The target was a bacterial protein annotated as an addiction module antitoxin. Its binding site was a mostly helical surface, bordered by a strand and loops.

Target sequence: MANYKLVFRQSVAKDFRPIPNKDVTRILQRIEELQENPRPVGSEKLSGQERYRVRQGVYRIIYEVADELLIVTVVKVGHRKQVYKRS

The binder was a nanobody (VHH), numbered sequentially along its chain rather than by an antibody convention.

Starting sequence: QWQLVESGGGLVQAGGSLRLSCTASGFISSIGPMGWYRQTAGNEREWVAWITTAGFAIYADSVKGRFTISRDNAKNTVYLQMNSLKPEDTAVYYCAALRSEEDSGSRKIYWGQGTPVTVSS

Computed backbone of the complex, before any changes:
Amino acid sequence: MANYKLVFRQSVAKDFRPIPNKDVTRILQRIEELQENPRPVGSEKLSGQERYRVRQGVYRIIYEVADELLIVTVVKVGHRKQVYKRS
Amino acid sequence: QWQLVESGGGLVQAGGSLRLSCTASGFISSIGPMGWYRQTAGNEREWVAWITTAGFAIYADSVKGRFTISRDNAKNTVYLQMNSLKPEDTAVYYCAALRSEEDSGSRKIYWGQGTPVTVSS
Repeated sequence: MANYKLVFRQSVAKDFRPIPNKDVTRILQRIEELQENPRPVGSEKLSGQERYRVRQGVYRIIYEVADELLIVTVVKVGHRKQVYKRS
Repeated sequence: QWQLVESGGGLVQAGGSLRLSCTASGFISSIGPMGWYRQTAGNEREWVAWITTAGFAIYADSVKGRFTISRDNAKNTVYLQMNSLKPEDTAVYYCAALRSEEDSGSRKIYWGQGTPVTVSS
């Protein structure tokens, strides 16, 4: 059963537009896993923020964790070369 | 591995609406994201929409603003509300599902049998 509520920033839907369909499915499965374990093997806390990153192939999933509320918020999804440039 | 069963397809005039349903049976606790694809003769299946267990939806550009995906987790059913239909939406629509990553390592898409939709001009 899921232990965290998964929430998405509104802008994340647009992040999927350039992503090939085969990679979209893998990314969605990776995101679903965060509900049961928001800090999986390979997760990385981003410096100076309450944000985390996980990898899925060449893509990065950036999210925030609020343990007191049991909420994971997906902030951004994108290619590793571009995820930090799109704001 | 269990069944995905679609319903709701048919013939409709351009500008009209249809609502597709797809119910999953079997290993319901292992189902993660659900979605819809469509296929015209001689072409590969085209992605239409996905919805996560949390209700987050993403759409192909060709249907955004006209189609709405939703799901009822208690019934293991996904819906596609198709509004403002155009002749180019004519296709066989397939329900799709992904297993939960926790239940397997599989990234296989599970498919329904398809439900035909025809939009006449």

None of these nanobodies was made or assayed, and all structures and outcomes are computational predictions. Each round compared a variant with the running best, initially the starting design.

Round 1 introduced T52Y/F56P in CDR2, where T52 grazed target F8, L28 and E32, and F56 lay against target F8, V12 and A13. Predicted affinity decreased relative to the running best. No reliable pose emerged, but proline may have removed useful aromatic contact or distorted the loop.

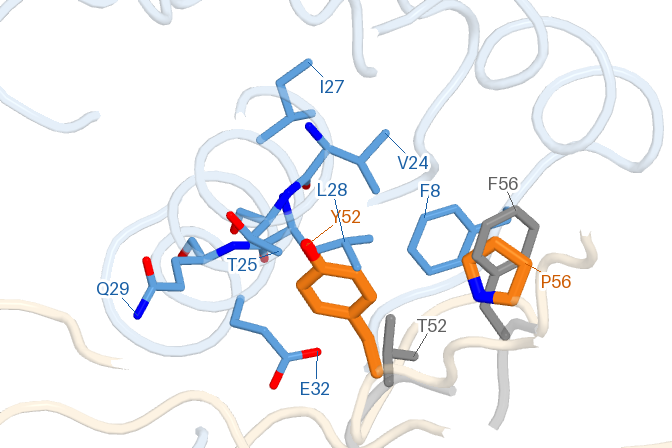
T52Y/F56P overlaid on the earlier pose near target F8, L28 and E32, with old side chains gray, new ones orange and target residues blue. These views use one predicted model apiece and draw its polar contacts as dashes; a bond that most other predictions lack is treated as absent in the text.

Round 2, F56Y/R107W, changed the same phenylalanine and a CDR3 arginine that touched target Q29 and the like-charged R26. Here the mutations lowered modelled binding. The variant could not be placed with confidence, leaving the cause open.

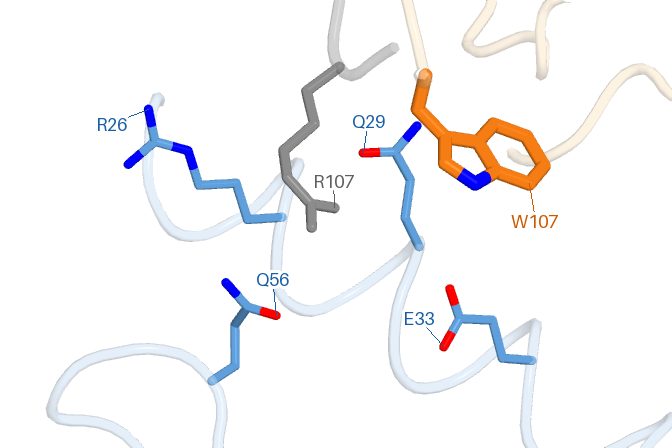
R107W overlaid on the earlier pose, with target R26, Q29 and E33.

In round 3, I58M/E101L replaced a CDR2 isoleucine resting on target A13 and F16 and a CDR3 glutamate skimming target Q29 and E33. Computed affinity was lower than for the running best. With the pose uncertain, neither mutation could be singled out.

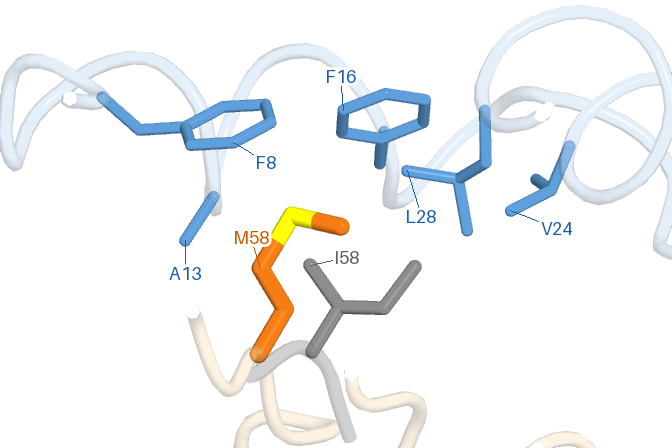
I58M with target A13, F16 and L28.

Round 4 tested W50Q/T53S in CDR2. W50 had covered target T25 and L28, while T53 hydrogen-bonded to target E32. Given these mutations, binding was expected to diminish. The new geometry was unresolved, although glutamine would plausibly cover a leucine less well than tryptophan.

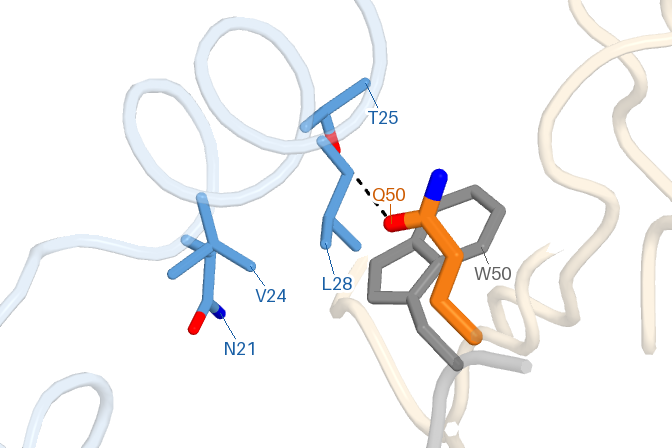
W50Q with target V24, T25 and L28.

Round 5, A54I/F56W, enlarged two CDR2 residues, one touching target L6 and the other target F8, V12 and A13. The modelled complex seemed more loosely bound. Crowding was a possible cause, but there was no dependable structure to check.

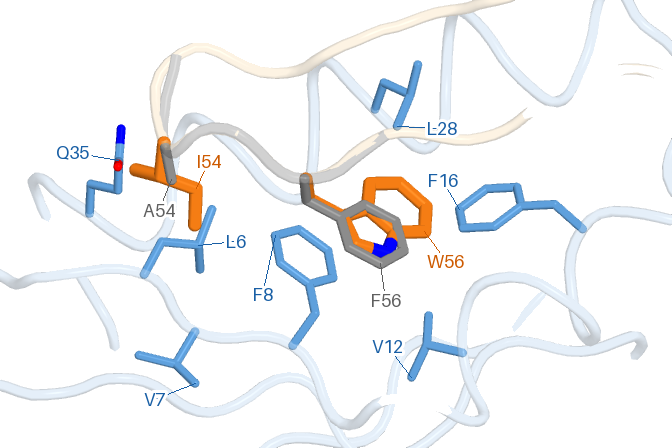
A54I/F56W overlaid on the earlier pose, with target L6, F8 and V12.

In round 6, P33W/R107L altered a CDR1 proline lying against target L28 and E32, along with the arginine beside target R26 and Q29. The prediction, in short, was worse binding. No clear pose was found; tryptophan may have been too bulky for the proline's place.

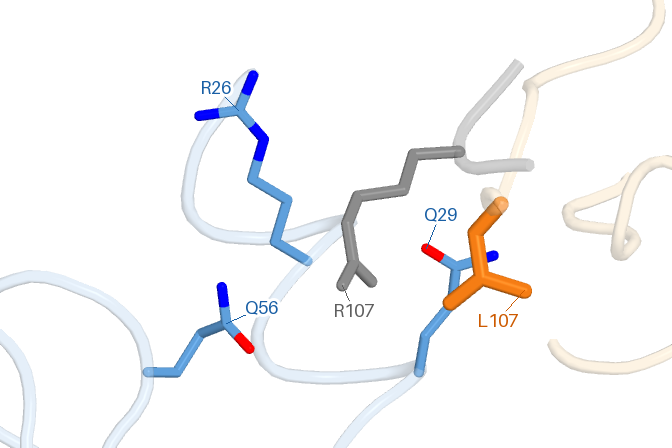
R107L overlaid on the earlier pose, with target R26 and Q29.

Round 7, T52F/R107Y, replaced the threonine that scarcely reached target F8, L28 and E32 and the arginine next to target R26 and Q29. Predicted affinity increased greatly, and the variant became the running best. In a shifted pose, F52 settled against target F8, L28 and E32, while Y107 contacted target E32 and E33 and made a backbone hydrogen bond to Q29. Framework R45 gained a backbone hydrogen bond to target N21, and framework W47 reached target F16 and the I19 backbone. Filling a hydrophobic gap and relieving charge repulsion could both have contributed.

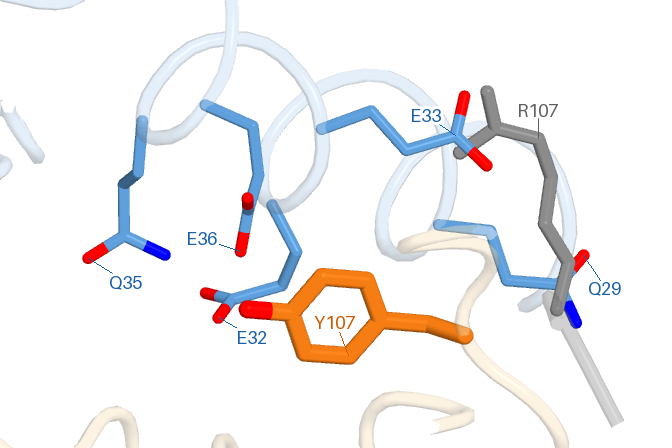
R107Y with target Q29, E32 and E33, the old binder overlaid on the new pose.

Round 8 applied F52I/I58V to this design, changing the new phenylalanine and the isoleucine on target F16. Here modelled binding fell sharply. I52 kept target F8 and L28 but lost E32, and V58 still touched target F16. The pose moved, separating binder R45 from target N21 and binder W47 from target F16. The smaller side chains probably filled the surface less completely.

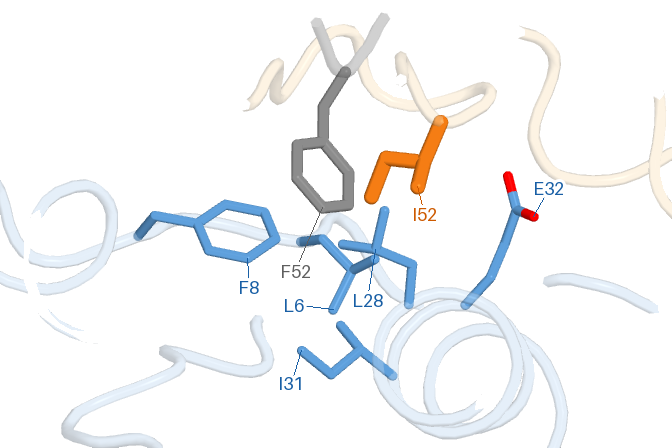
F52I with target F8, L28 and E32.

Round 9, F52V/Y107R, exchanged the ring on target F8, L28 and E32 and the tyrosine on target Q29, E32 and E33. Computed affinity was far lower than for the running best. V52 retained only target F8, and R107 again approached target R26, suggesting both poorer packing and renewed repulsion.

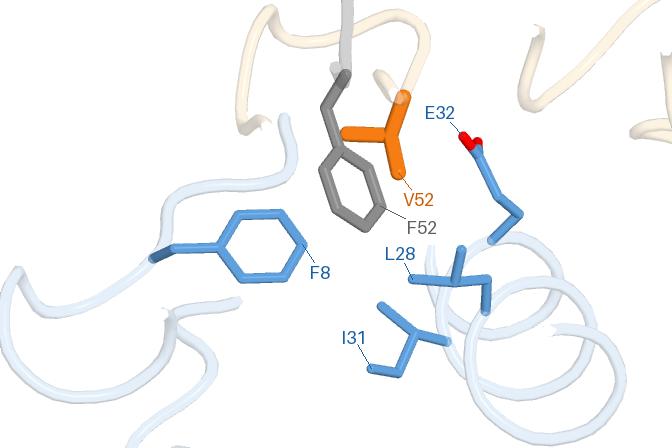
F52V with target F8, L28 and I31.

In round 10, F52Y/F56M changed both binder phenylalanines that met target F8. Binding was expected to be greatly diminished. Y52 held target F8 and L28 but not E32, M56 kept the partners of F56, and binder W47 lost target F16 and I19. The added hydroxyl may have fitted poorly, or flexible methionine may have been a weak substitute for a ring.

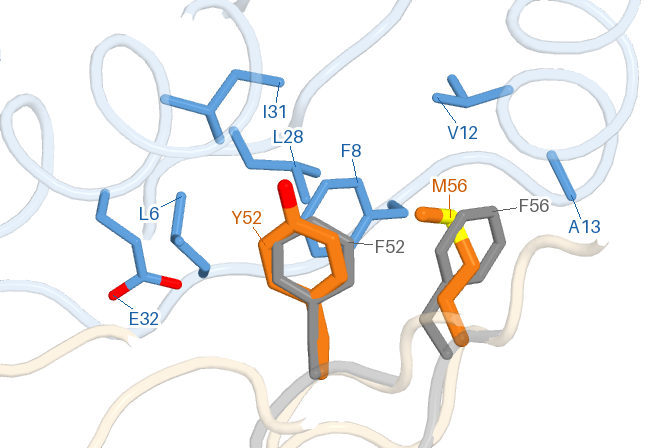
F52Y/F56M with target F8, V12, A13, L28 and E32.

Round 11 introduced P33K/W50L, at residues that then contacted target E32 and L28, respectively. The modelled complex seemed much more loosely bound. The nanobody adopted a different pose, with K33 hydrogen-bonding to target N21 and the I19 backbone, and L50 against target A13. The pair apparently could not support the previous arrangement.

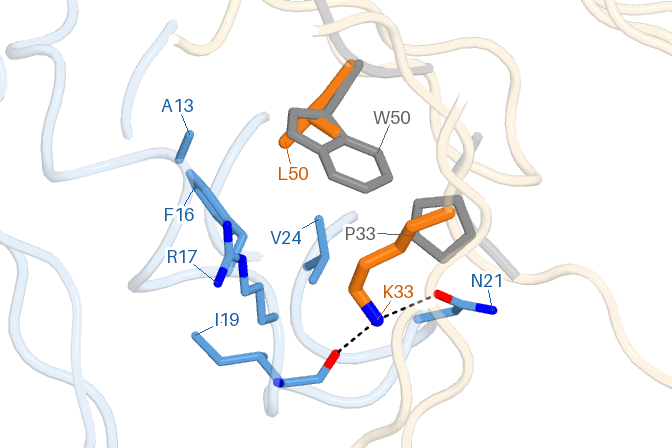
P33K/W50L with target A13, I19 and N21, the old binder overlaid on the new pose.

Round 12, A54S/I109L, changed an alanine now only brushing target L6 and a CDR3 isoleucine against target T25. The prediction was better binding, and both mutations were carried forward. S54 lightly touched target L6 and F8, while L109 stayed on target T25. These nearly unchanged contacts did not explain the gain.

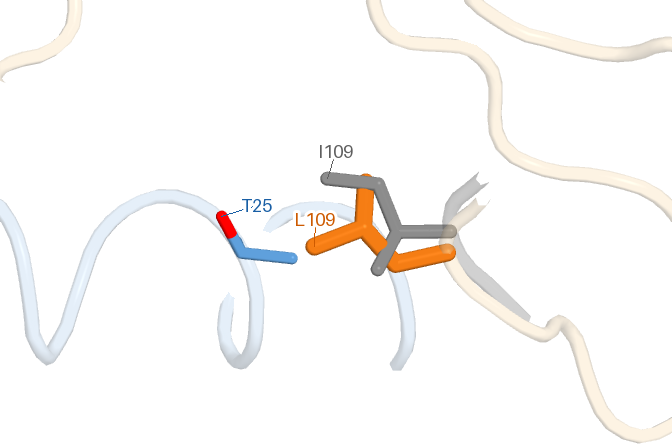
I109L with target T25.

In round 13, P33K/S54W replaced the proline on target E32 and the serine near target L6 and F8. Predicted affinity decreased steeply relative to the running best. No trustworthy pose resulted, though either position may have lacked room for a large side chain.

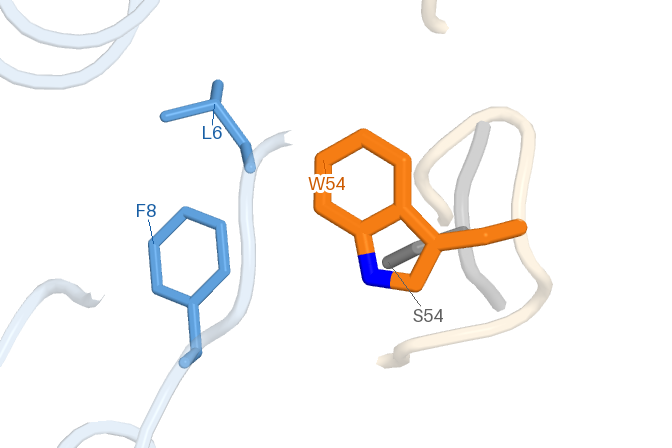
S54W with target L6 and F8.

Round 14, F52L/G105R, altered the ring on target F8, L28 and E32 and a CDR3 glycine in marginal contact with target E33 and E36. Here the mutations lowered computed binding substantially. L52 kept the same partners and R105 only grazed target Q29 and E33, but binder Y37 and W47 lost hydrogen bonds to target T25 and N21, respectively. Leucine may have matched the surface less closely than a flat ring, or losing glycine may have strained CDR3.

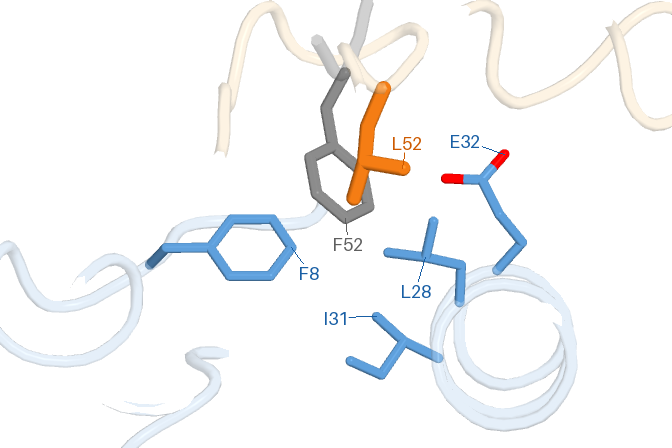
F52L with target F8, L28 and E32.

Round 15 tested G32N/P33S in CDR1, where G32 brushed target E32 and P33 rested against it. Predicted affinity was similar to that of the running best, which was retained. S33 hydrogen-bonded to target E32, and N32 lay loosely by target E32 and Q35. Binder Y107 gained target E36, while framework contacts with target F16 and N21 were lost, so the changes may have cancelled.

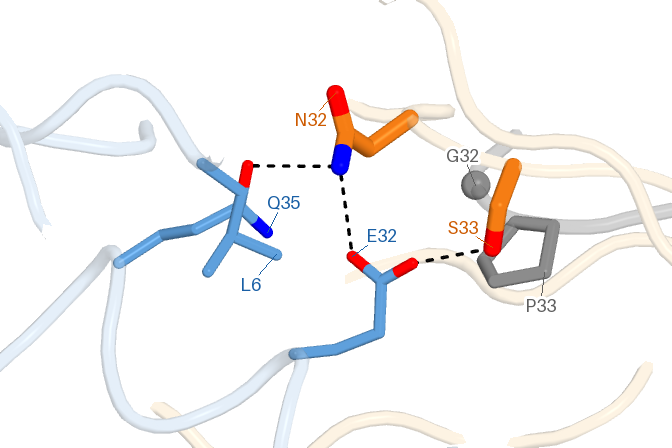
G32N/P33S with target E32 and Q35.

Round 16 introduced S100R/L109R in CDR3. S100 had no consistent target partner, and L109 touched target T25. Binding was expected to improve, and this variant became the running best. R100 formed a salt bridge with target E36, while R109 kept the contact with target T25 and added a hydrogen bond to it. The backbones of binder D61 and target R17 also became hydrogen-bonded. Arginine's reach and charge plausibly suited this polar stretch of helix, although neither mutation was tested alone.

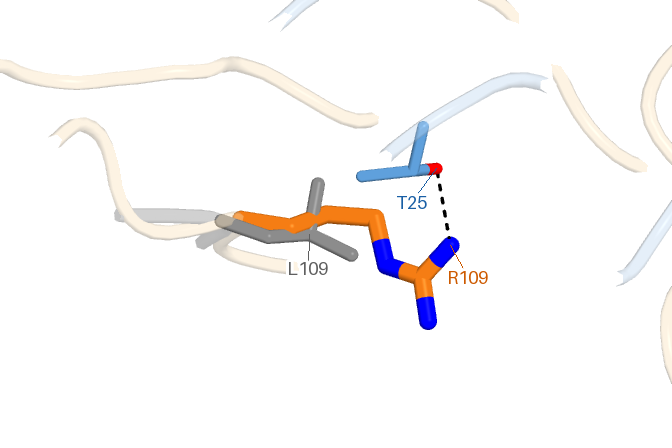
L109R with target T25.

In round 17, W50A/Y59W changed the tryptophan on target L28 and a CDR2 tyrosine skimming target F16 and R17. The modelled complex seemed far more loosely bound. A50 hardly reached target L28, W59 only brushed target R17, and the backbone bond from binder D61 disappeared. Lost hydrophobic cover was a likely cause, consistent with the other W50 replacements.

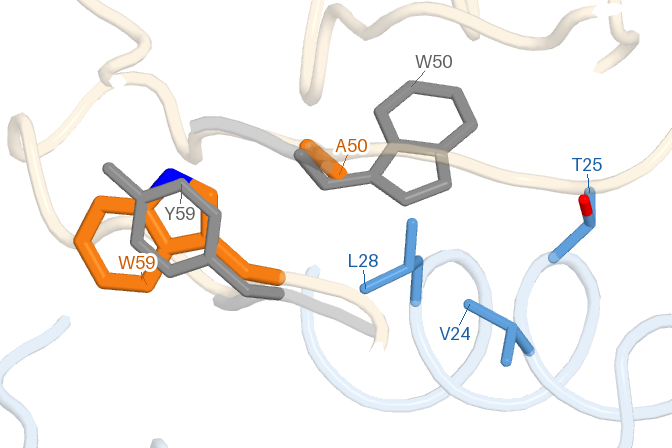
W50A/Y59W with target V24, T25 and L28.

Round 18, F56W/R100H, replaced the ring on target F8, V12 and A13 and the arginine paired with target E36. The prediction was much worse binding. The pose was indeterminate, but tryptophan may have crowded the patch, and the shorter, mostly neutral histidine would be unlikely to preserve the salt bridge.

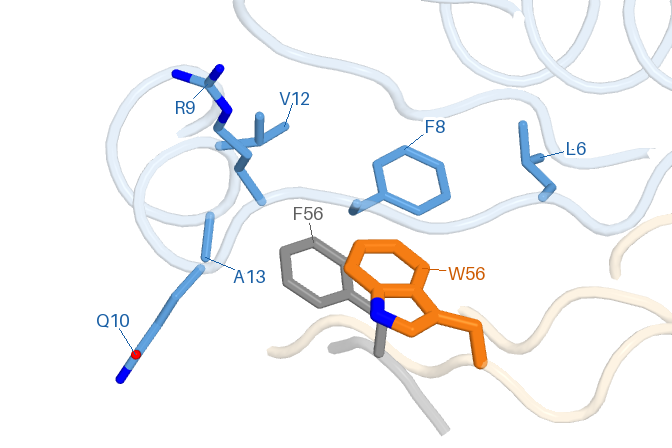
F56W with target F8, V12 and A13.

Round 19, P33N/S54G, again changed the proline on target E32 and the serine bordering target L6 and F8. Predicted affinity decreased greatly relative to the running best. N33 hydrogen-bonded to target E32 and G54 made no stable contact, while the binder's framework lost interactions with target F16, I19 and N21. Greater loop flexibility may have outweighed the new bond.

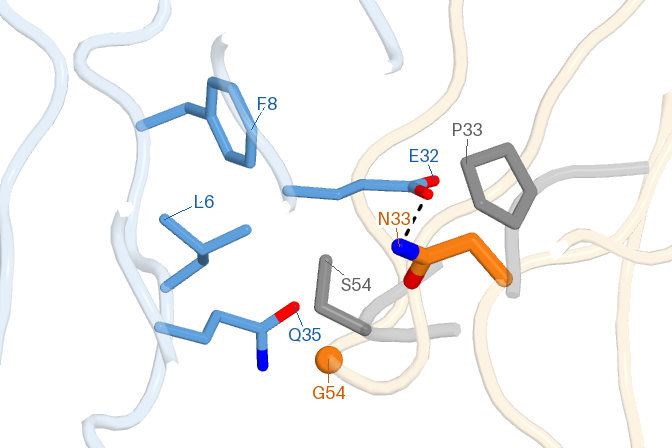
P33N/S54G with target L6, F8 and E32.

The best design overall came from round 16. It carried T52F/A54S/S100R/R107Y/I109R relative to the start, had a confidently modelled interface, and was predicted to bind far better.

Final sequence: QWQLVESGGGLVQAGGSLRLSCTASGFISSIGPMGWYRQTAGNEREWVAWIFTSGFAIYADSVKGRFTISRDNAKNTVYLQMNSLKPEDTAVYYCAALRREEDSGSYKRYWGQGTPVTVSS

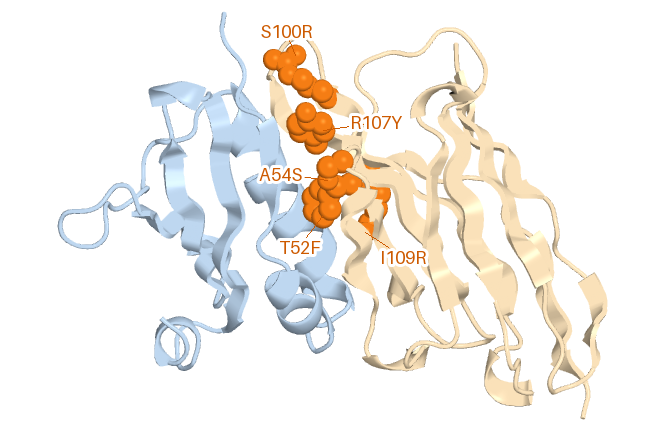
The whole final complex, with the target pale blue, the binder pale orange and side chains that differ from the start as orange spheres.

Because mutations came in pairs, preferences at single positions remained inferences. On the target's hydrophobic patch, the predictions favored an aromatic CDR2 cluster: W50 on target L28, F52 across target F8, L28 and E32, and F56 on target F8, V12 and A13. Binder I58 and L98 added aliphatic contact with target F16 and L28, respectively. The framework also carried part of the interface, with W47 against target F16, N21 and V24, and hydrogen bonds from Y37, R45 and D61 to target T25, N21 and R17, respectively.

Along the polar side of the site, the predictions favored tyrosine at binder position 107 beside target Q29 and E32, and arginines at 100 and 109 reaching target E36 and T25. Compact residues suited binder positions 33 (proline, or serine alongside G32N) and 54 (serine or alanine). The predictions argued against shrinking binder W50, exchanging F52 or F56 even for another aromatic, adding bulk at 33 or 54, and placing a positive charge at 107 near target R26.